The target is a DUF3471 domain-containing protein from Spirosomataceae.

Target sequence: MKALFLSALLMYTSAAVSPVSAHNTPNQASAFITADDKELQQYAGTYTFTENGTFQKLTITVEKGELYGQVDSNESYKLVKQSEPDSYKSTSTYGSVYTFTRDPNTKAVTGFRMKIMDYNLEGKKDKQ

Starting minibinder: SKLFERIRKVLRRYFLRIREMILKRLKEIKKLDNEEEKEELIKKLINNIAMAIDIALEEIYEMLKEELRKEEEEQ

Folding the sequences together gives this model.
């Protein structure tokens, strides 16, 4: 019975449900503890842009449940997860969007595509 | 003058990147015999230069906007 929590909610009526029948906060309760640095570590590392152009290197780091991206020696910016799989948007002024790419067999992250302004760039994860 | 020094640093950085792009691509083109392959690499070079310029101009635009906000707040 899914209603164990809903039944407990009925027991909350002692507070005159008026404040808590506010009722569309179940997502907040269910979102408790969702960040996992181990999951994000799959993206971490250094990558090399495949075309020798404006950018050479991308460095991805994980800090306290967030991804950060640094292009070359510029500033590091937080990357915000997008709805598309493996997709993150930079908080930089350019608002670059990264989509990480994977090996179809191993599922390991092997590279990225980057959209910046109207340009599409790509790179490969550096080998150890 | 502090603003102008920042703008000069941005322009120098992207100019040096563009110079390196040109030198490297020209070396690659000199190794080719096929004129169609040479033309393809020239097109790619021009596109990369255009992108570097667009990005540099966007950086400068943001610096100018921030400087104007500071002046308005100091009034």
């Amino acid at each position: 019975m899914k209603a164990l929590f809903l039944s407990a909610l009925l027991m909350y009526t002692s507070a005159a449900v008026s404040p808590v029948s506010a009722h569309n906060t179940p997502n907040q309760a269910s979102a408790f503890i969702t960040a996992d640095d181990k999951e994000l570590q799959q993206y971490a590392g250094t990558y090399t842009f495949t075309e020798n152009g404006t950018f050479q290197k991308l460095t991805i780091t994980v800090e306290k449940g967030e991804l950060y991206g640094q292009v070359d020696s510029n500033e590091s910016y937080k990357l915000v997860k997008q709805s598309e799989p493996d997709s993150y948007k930079s908080t930089s002024t350019y608002g670059s969007v990264y989509t990480f790419t994977r090996d179809p067999n191993t599922k390991a992250v092997t590279g990225f595509r980057m959209k910046i302004m109207d340009y599409n760039l790509e790179g490969k994860k550096d080998k150890q | 003058s502090k603003l102008f020094e920042r703008i000069r640093k941005v322009l120098r950085r992207y100019f040096l990147r563009i110079r390196e792009m040109i030198l490297k691509r020209l070396k690659e083109i000199k190794k080719l015999d096929n004129e169609e392959e040479k033309e393809e690499l020239i097109k790619k070079l021009i596109n990369n230069i255009a992108m570097a310029i667009d990005i540099a101009l966007e950086e400068i635009y943001e610096m100018l906007k921030e400087e104007l906000r500071k002046e308005e707040e100091e009034q």

All structures and outcomes here are computed predictions, not measurements.

## Round 1

The binder gets asparagine in place of Ala52, which grazes target Thr54, and methionine in place of Ile55, which rests on target Phe55 and Tyr94. Carrying both, it is predicted to attach about as firmly as before. Asn52 hydrogen-bonds to target Thr54, while Met55 adds target Met117 and a backbone hydrogen bond to Tyr94. The extra contacts bring no net gain, and the starting design remains the parent sequence.

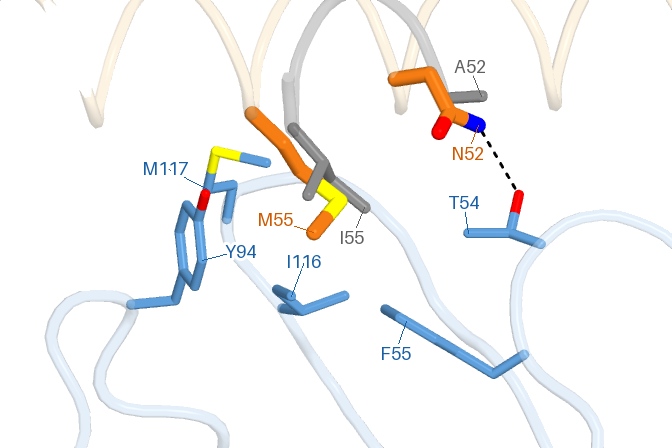
Asparagine in place of Ala52 and methionine in place of Ile55 near target Thr54, Phe55 and Tyr94, with old side chains gray, new ones orange and target residues blue. Dashes in these pictures mark polar contacts in a single prediction; a bond that most other predictions lack is treated as absent in the text.

## Round 2

Glycine goes in place of Ala50, which brushes target Tyr119, and threonine in place of Ile55, which meets target Phe55 and Tyr94. Bottom line: poorer predicted binding, so neither is kept. No reliable pose emerges. Glycine may loosen the helix, and polar threonine may suit the aromatic patch poorly.

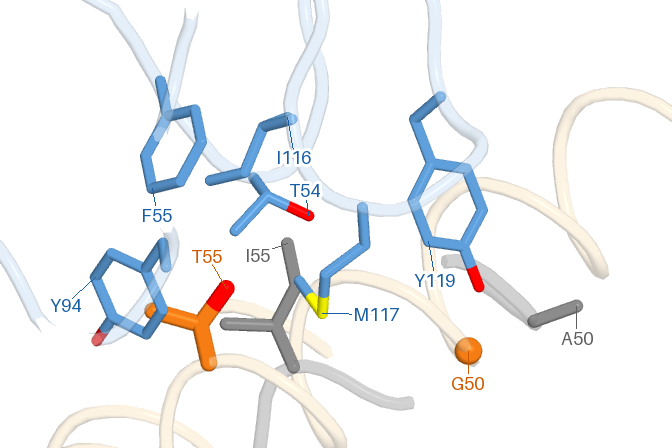
Glycine in place of Ala50 and threonine in place of Ile55, near target Phe55, Tyr94 and Tyr119.

## Round 3

The mutation is alanine in place of Met51, which lies against target Tyr119 and Leu121. Predicted binding deteriorates sharply versus the parent sequence, which stays. The binder cannot be placed with confidence. Alanine is probably too small to cover this hydrophobic surface.

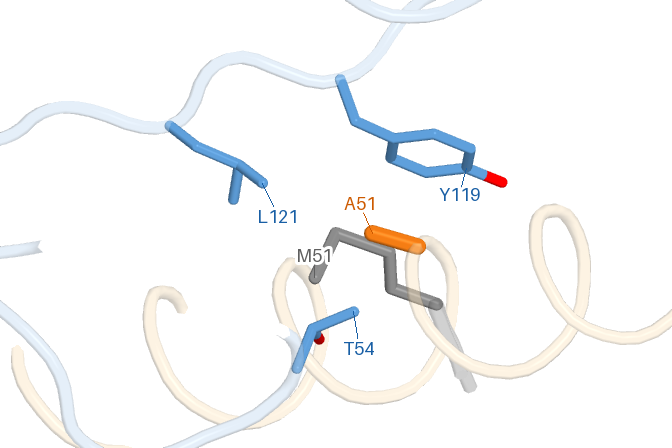
Alanine in place of Met51, near target Thr54, Tyr119 and Leu121.

## Round 4

Tyrosine goes in place of Glu59, which hydrogen-bonds to target Tyr94. We'd expect binding on par with the parent sequence's, so glutamate stays. The pose shifts and the new ring only skims target Tyr94, suggesting that the hydrogen bond is dispensable.

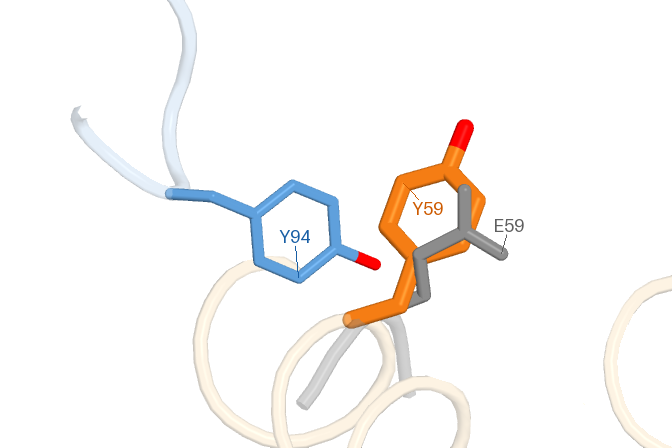
Tyrosine in place of Glu59, near target Tyr94.

## Round 5

On the binder's first helix, lysine goes in place of Arg17, which hydrogen-bonds to the target's Asn52 and Gly53 backbone. The short version: better predicted binding, and a new parent sequence.

Lys17 hardly reaches target Gly53 and Thr54, but the pose shifts. Binder Ala50 gains a backbone hydrogen bond to target Tyr119, and binder Met51 meets target Phe55. The benefit may come from this reseating of the second helix.

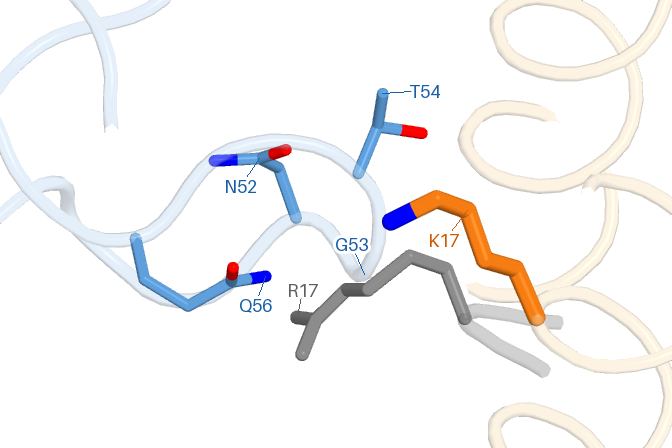
Lysine in place of Arg17, near target Asn52, Gly53 and Thr54.

## Round 6

Leucine goes in place of Lys24, which now leans on target Glu51 and forms a salt bridge with it. Carrying leucine, the binder is predicted to attach far less firmly, so lysine stays. Leu24 finds no lasting partner, and both contacts gained in round 5 vanish, although binder Lys17 pairs with target Asp72. The original salt bridge probably helps orient the binder.

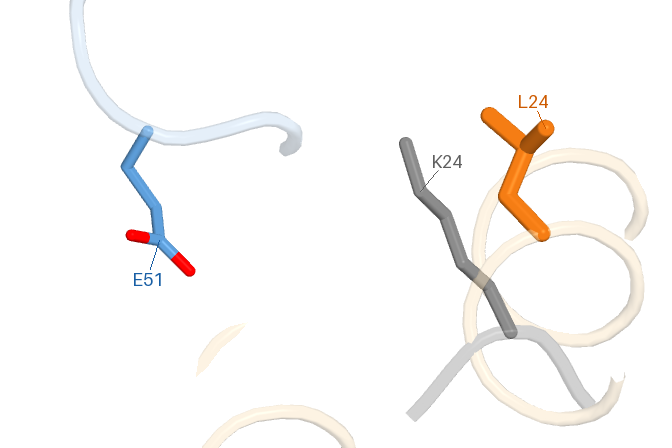
Leucine in place of Lys24, near target Glu51.

## Round 7

Serine goes in place of Ala50, whose backbone hydrogen-bonds to target Tyr119. Bottom line: predicted binding is essentially unaffected, and alanine stays. Serine keeps that bond and adds packing and another hydrogen bond to the same tyrosine. The cost of stripping water from its hydroxyl may cancel the gain.

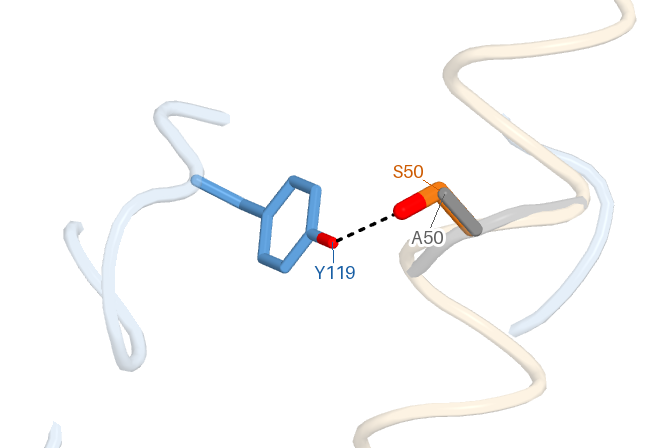
Serine in place of Ala50 near target Tyr119, with the old binder laid onto the new pose.

## Round 8

Valine goes in place of Ile55, which contacts target Phe55, Tyr94 and Met117, and histidine in place of Glu58, which contacts the latter two. Predicted binding improves over the parent sequence, and both mutations carry forward.

Val55 sits against target Thr54, Phe55 and Tyr94. His58 lies on target Thr93 and Tyr94 and hydrogen-bonds to the threonine. A polar ring plausibly suits this partly aromatic loop, but neither mutation can be credited alone.

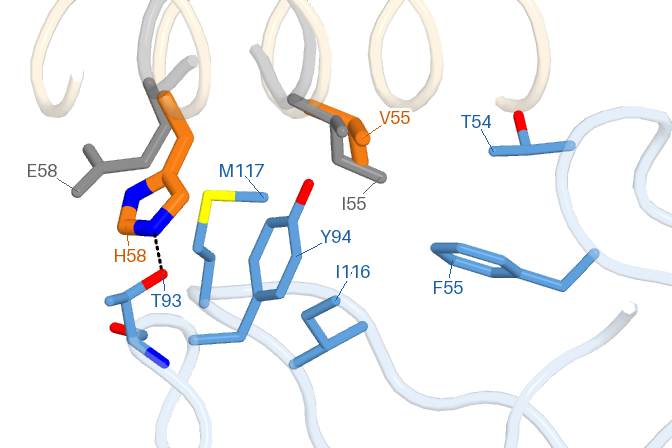
Valine in place of Ile55 and histidine in place of Glu58, near target Thr54, Phe55, Thr93 and Tyr94.

## Round 9

Isoleucine goes in place of Met51, which now touches target Asn52, Thr54, Phe55, Tyr119 and Leu121, and methionine in place of Glu59, which grazes target Tyr94. We'd expect much weaker binding than the parent sequence's, so both are dropped.

Met59 settles on target Tyr94, but Ile51 keeps only target Thr54 and Tyr119, and binder Lys24 loses its salt bridge. Isoleucine's shorter reach may contribute, though this pair does not isolate it.

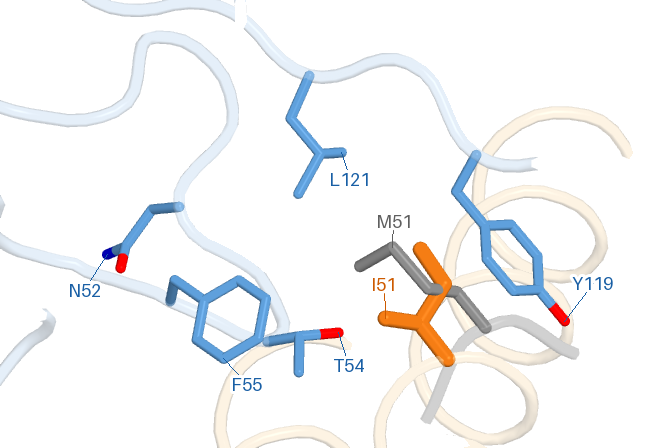
Isoleucine in place of Met51, near target Thr54, Phe55, Tyr119 and Leu121.

## Round 10

Phenylalanine goes in place of Met51, which spans the target from the Asn52 loop to Tyr119 and Leu121. The short version: better binding is predicted, and Phe51 joins the parent sequence. The ring gives up target Asn52, keeps Thr54, Phe55, Tyr119 and Leu121, and adds Ile116 and Met117. Its broad face probably fills this hydrophobic patch more completely, even though binder Val55 leaves target Tyr94.

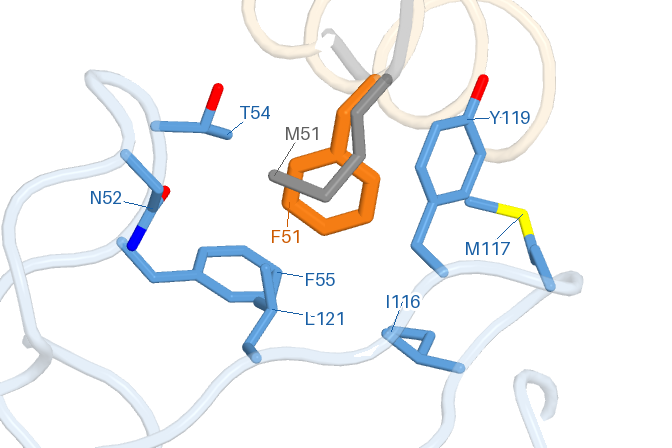
Phenylalanine in place of Met51, near target Phe55, Ile116, Met117, Tyr119 and Leu121.

## Round 11

Serine goes in place of Asn34 in the binder's loop, and isoleucine in place of Leu68 on its second helix. Neither old residue steadily touches the target. Carrying both, the binder is expected to attach with similar firmness, and the parent sequence stands. The new residues also lie outside the interface, which likely explains the result.

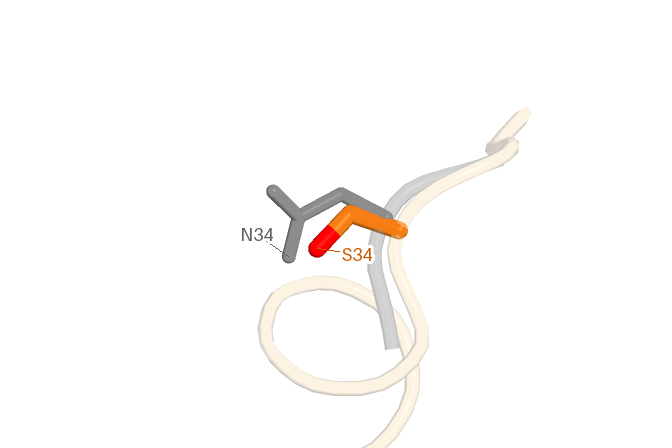
Serine in place of Asn34, with the old binder laid onto the new pose and no target residue close enough to draw.

## Round 12

Isoleucine goes in place of Phe51, which covers target Thr54, Phe55, Ile116, Met117, Tyr119 and Leu121. Bottom line: much poorer predicted binding, so phenylalanine stays. Ile51 loses target Phe55, Ile116 and Met117, and binder Lys24 again loses its salt bridge. Hydrophobicity alone seems insufficient here without the reach and shape to match.

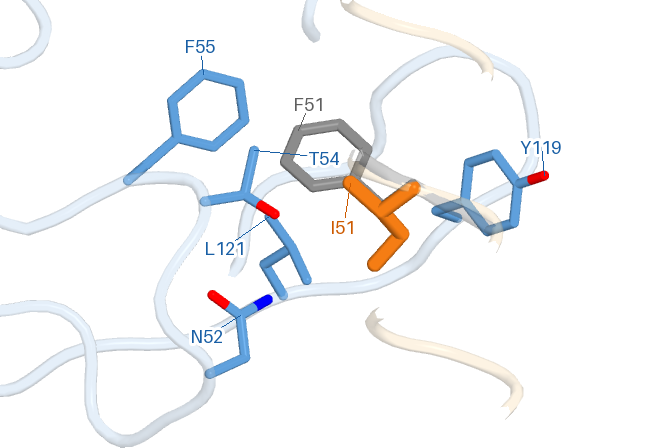
Isoleucine in place of Phe51 near target Thr54, Phe55, Tyr119 and Leu121, with the old binder laid onto the new pose.

## Round 13

Proline goes in place of Ala50 and asparagine in place of Asp54. Both old residues touch and hydrogen-bond to target Tyr119. Computed binding deteriorates greatly versus the parent sequence, which is retained.

In a shifted pose, Pro50 has no stable contact, Asn54 lies on target Phe55, and binder Lys24 loses its salt bridge. Proline may distort the helix, but losing the aspartate could matter as much.

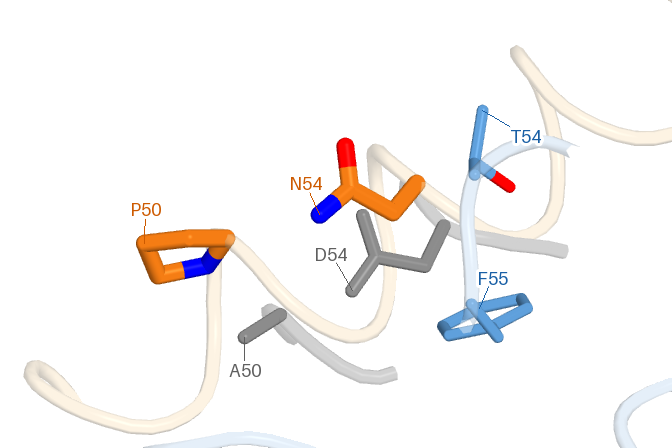
Proline in place of Ala50 and asparagine in place of Asp54 near target Thr54 and Phe55, with the old binder laid onto the new pose.

## Round 14

Lysine goes in place of Arg13, which makes no persistent target contact. We'd expect binding to roughly match the parent sequence's, so arginine stays. Lys13 finds no partner either, and keeping the same charge outside the interface probably changes little.

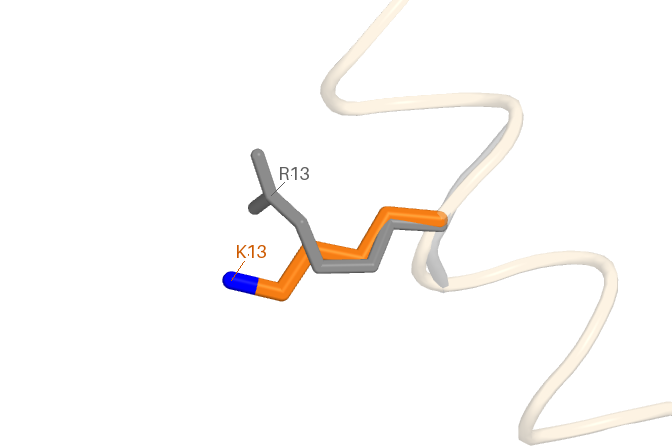
Lysine in place of Arg13, with the old binder laid onto the new pose and no target residue close enough to draw.

## Round 15

Serine goes in place of Asp54, which rests against target Tyr119 and hydrogen-bonds to it. The short version: far worse predicted binding, and the mutation is dropped. There is no dependable pose to inspect, but a short, neutral side chain may be unable to replace the carboxylate's hydrogen bond.

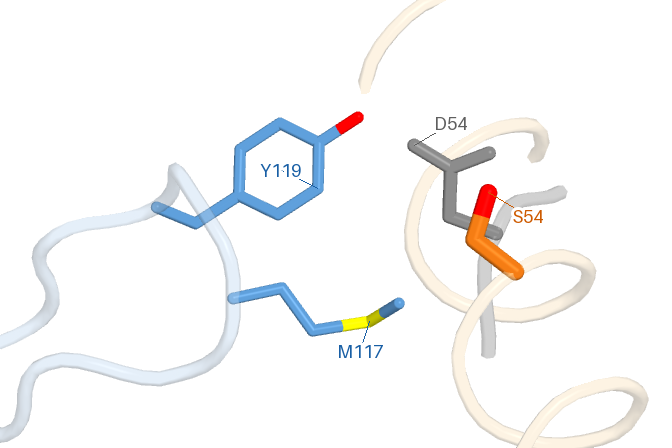
Serine in place of Asp54, near target Met117 and Tyr119.

## Round 16

Tryptophan goes in place of Asp54, the hydrogen-bond partner of target Tyr119. Under this mutation, modelled affinity moves steeply downward, so aspartate stays. Trp54 spreads over target Tyr94, Ile116, Met117 and Tyr119. However, binder positions 50 and 54 both lose their hydrogen bonds, and binder Phe51 loses target Met117. The added bulk apparently displaces more valuable interactions.

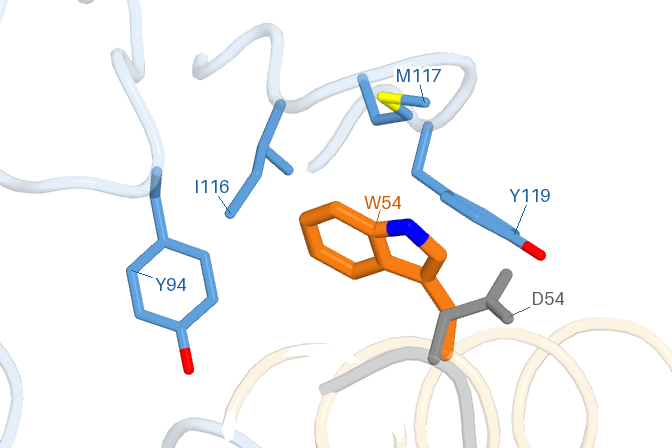
Tryptophan in place of Asp54, near target Tyr94, Ile116, Met117 and Tyr119.

## Round 17

Methionine goes in place of Glu59, which skims target Tyr94, and leucine in place of Glu62, which leans on target Thr93. Carrying both, the binder is predicted to attach much less firmly, and neither is kept. The pose is too uncertain for contacts to explain why. This edge of the interface may prefer polar side chains.

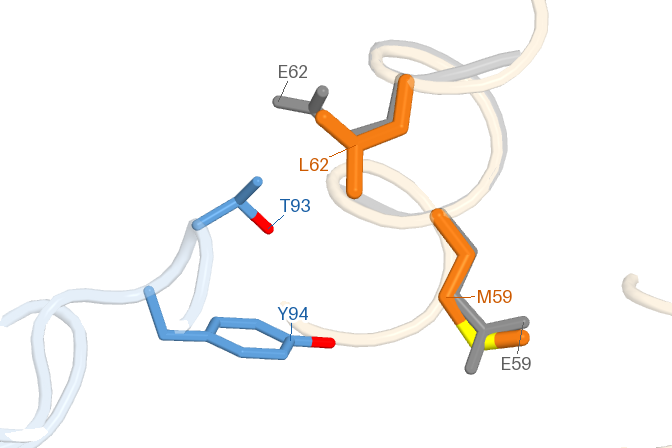
Methionine in place of Glu59 and leucine in place of Glu62 near target Thr93 and Tyr94, with the variant laid onto the earlier design's pose.

## Round 18

Lysine goes in place of Asn47, which brushes target Tyr119. Bottom line: predicted binding is about the same, and asparagine stays. Lys47 touches that tyrosine just as lightly, suggesting a peripheral position. Binder Lys24 loses its packing against target Glu51 but keeps the salt bridge.

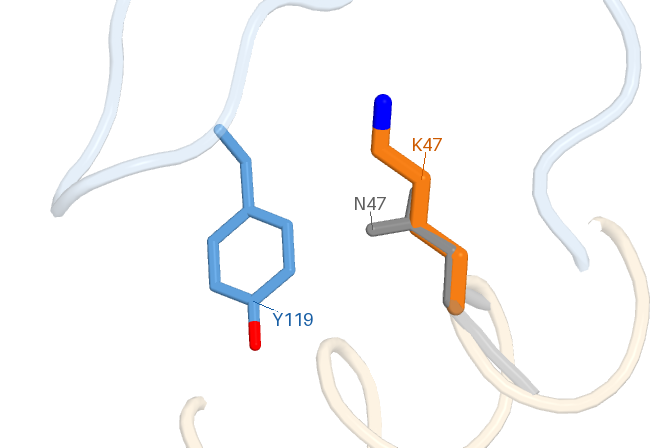
Lysine in place of Asn47, near target Tyr119.

## Round 19

Arginine goes in place of His58, which hydrogen-bonds to target Thr93 and lies against it, Tyr94 and Met117. Glutamine goes in place of Glu62, which also contacts target Thr93. Predicted binding deteriorates sharply versus the parent sequence, so both are dropped.

Arg58 hydrogen-bonds to the target's Thr93 backbone and packs only against Tyr94, while Gln62 scarcely reaches that threonine. Looser packing or the more positive charge could be responsible, and the two mutations cannot be separated.

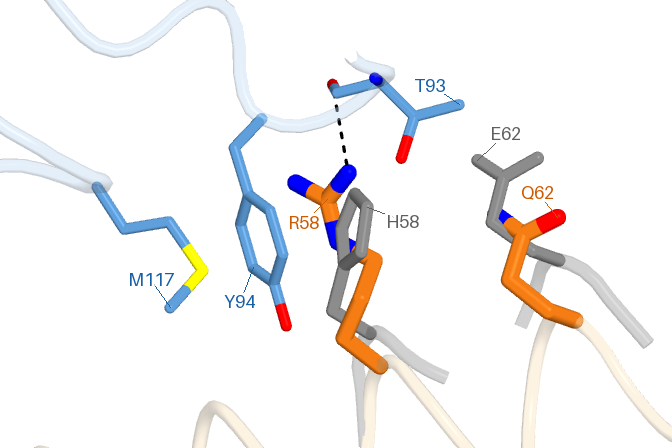
Arginine in place of His58 and glutamine in place of Glu62, near target Thr93, Tyr94 and Met117.

## The resulting design

Best sequence overall: SKLFERIRKVLRRYFLKIREMILKRLKEIKKLDNEEEKEELIKKLINNIAFAIDVALHEIYEMLKEELRKEEEEQ

It carries lysine in place of Arg17, phenylalanine in place of Met51, valine in place of Ile55 and histidine in place of Glu58. Its interface is confidently modelled, and it is predicted to bind far better than the starting design.

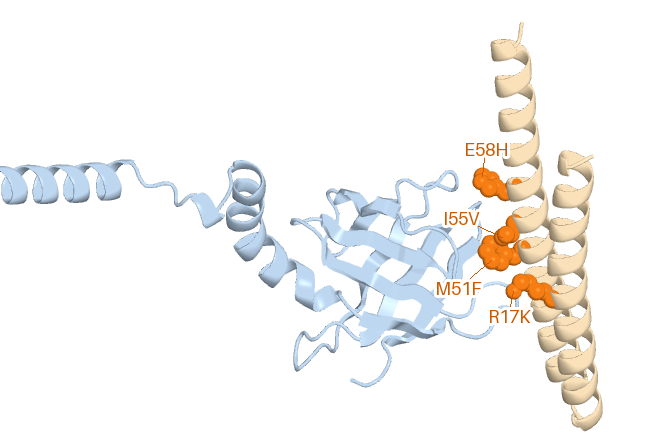
The whole final complex, with the target pale blue, the binder pale orange and side chains that differ from the start as orange spheres.

## What this target wants

The predictions favor a broad hydrophobic side chain at binder position 51, covering target Phe55, Ile116, Met117, Tyr119 and Leu121. Phenylalanine does best of those tried, followed by methionine. Beside it, they favor hydrogen bonds to target Tyr119 from the binder's Asp54 and the backbone of a small residue at 50, either alanine or serine.

On one flank, they favor a salt bridge from binder Lys24 to target Glu51, and lysine over arginine at binder position 17, probably through the pose it allows. On the other, they favor the binder's compact Val55 together with the polar ring of His58, which joins Glu62 against target Thr93.

The predictions argue against alanine or isoleucine at binder position 51, serine or tryptophan at 54, and leucine at 24. Helix-breaking residues at 50 and replacements for Glu62 also look risky, though they appear only in paired mutations. Extra contacts alone do not ensure better predicted binding, especially when they cost the hydrogen bonds to target Tyr119 or the salt bridge to target Glu51.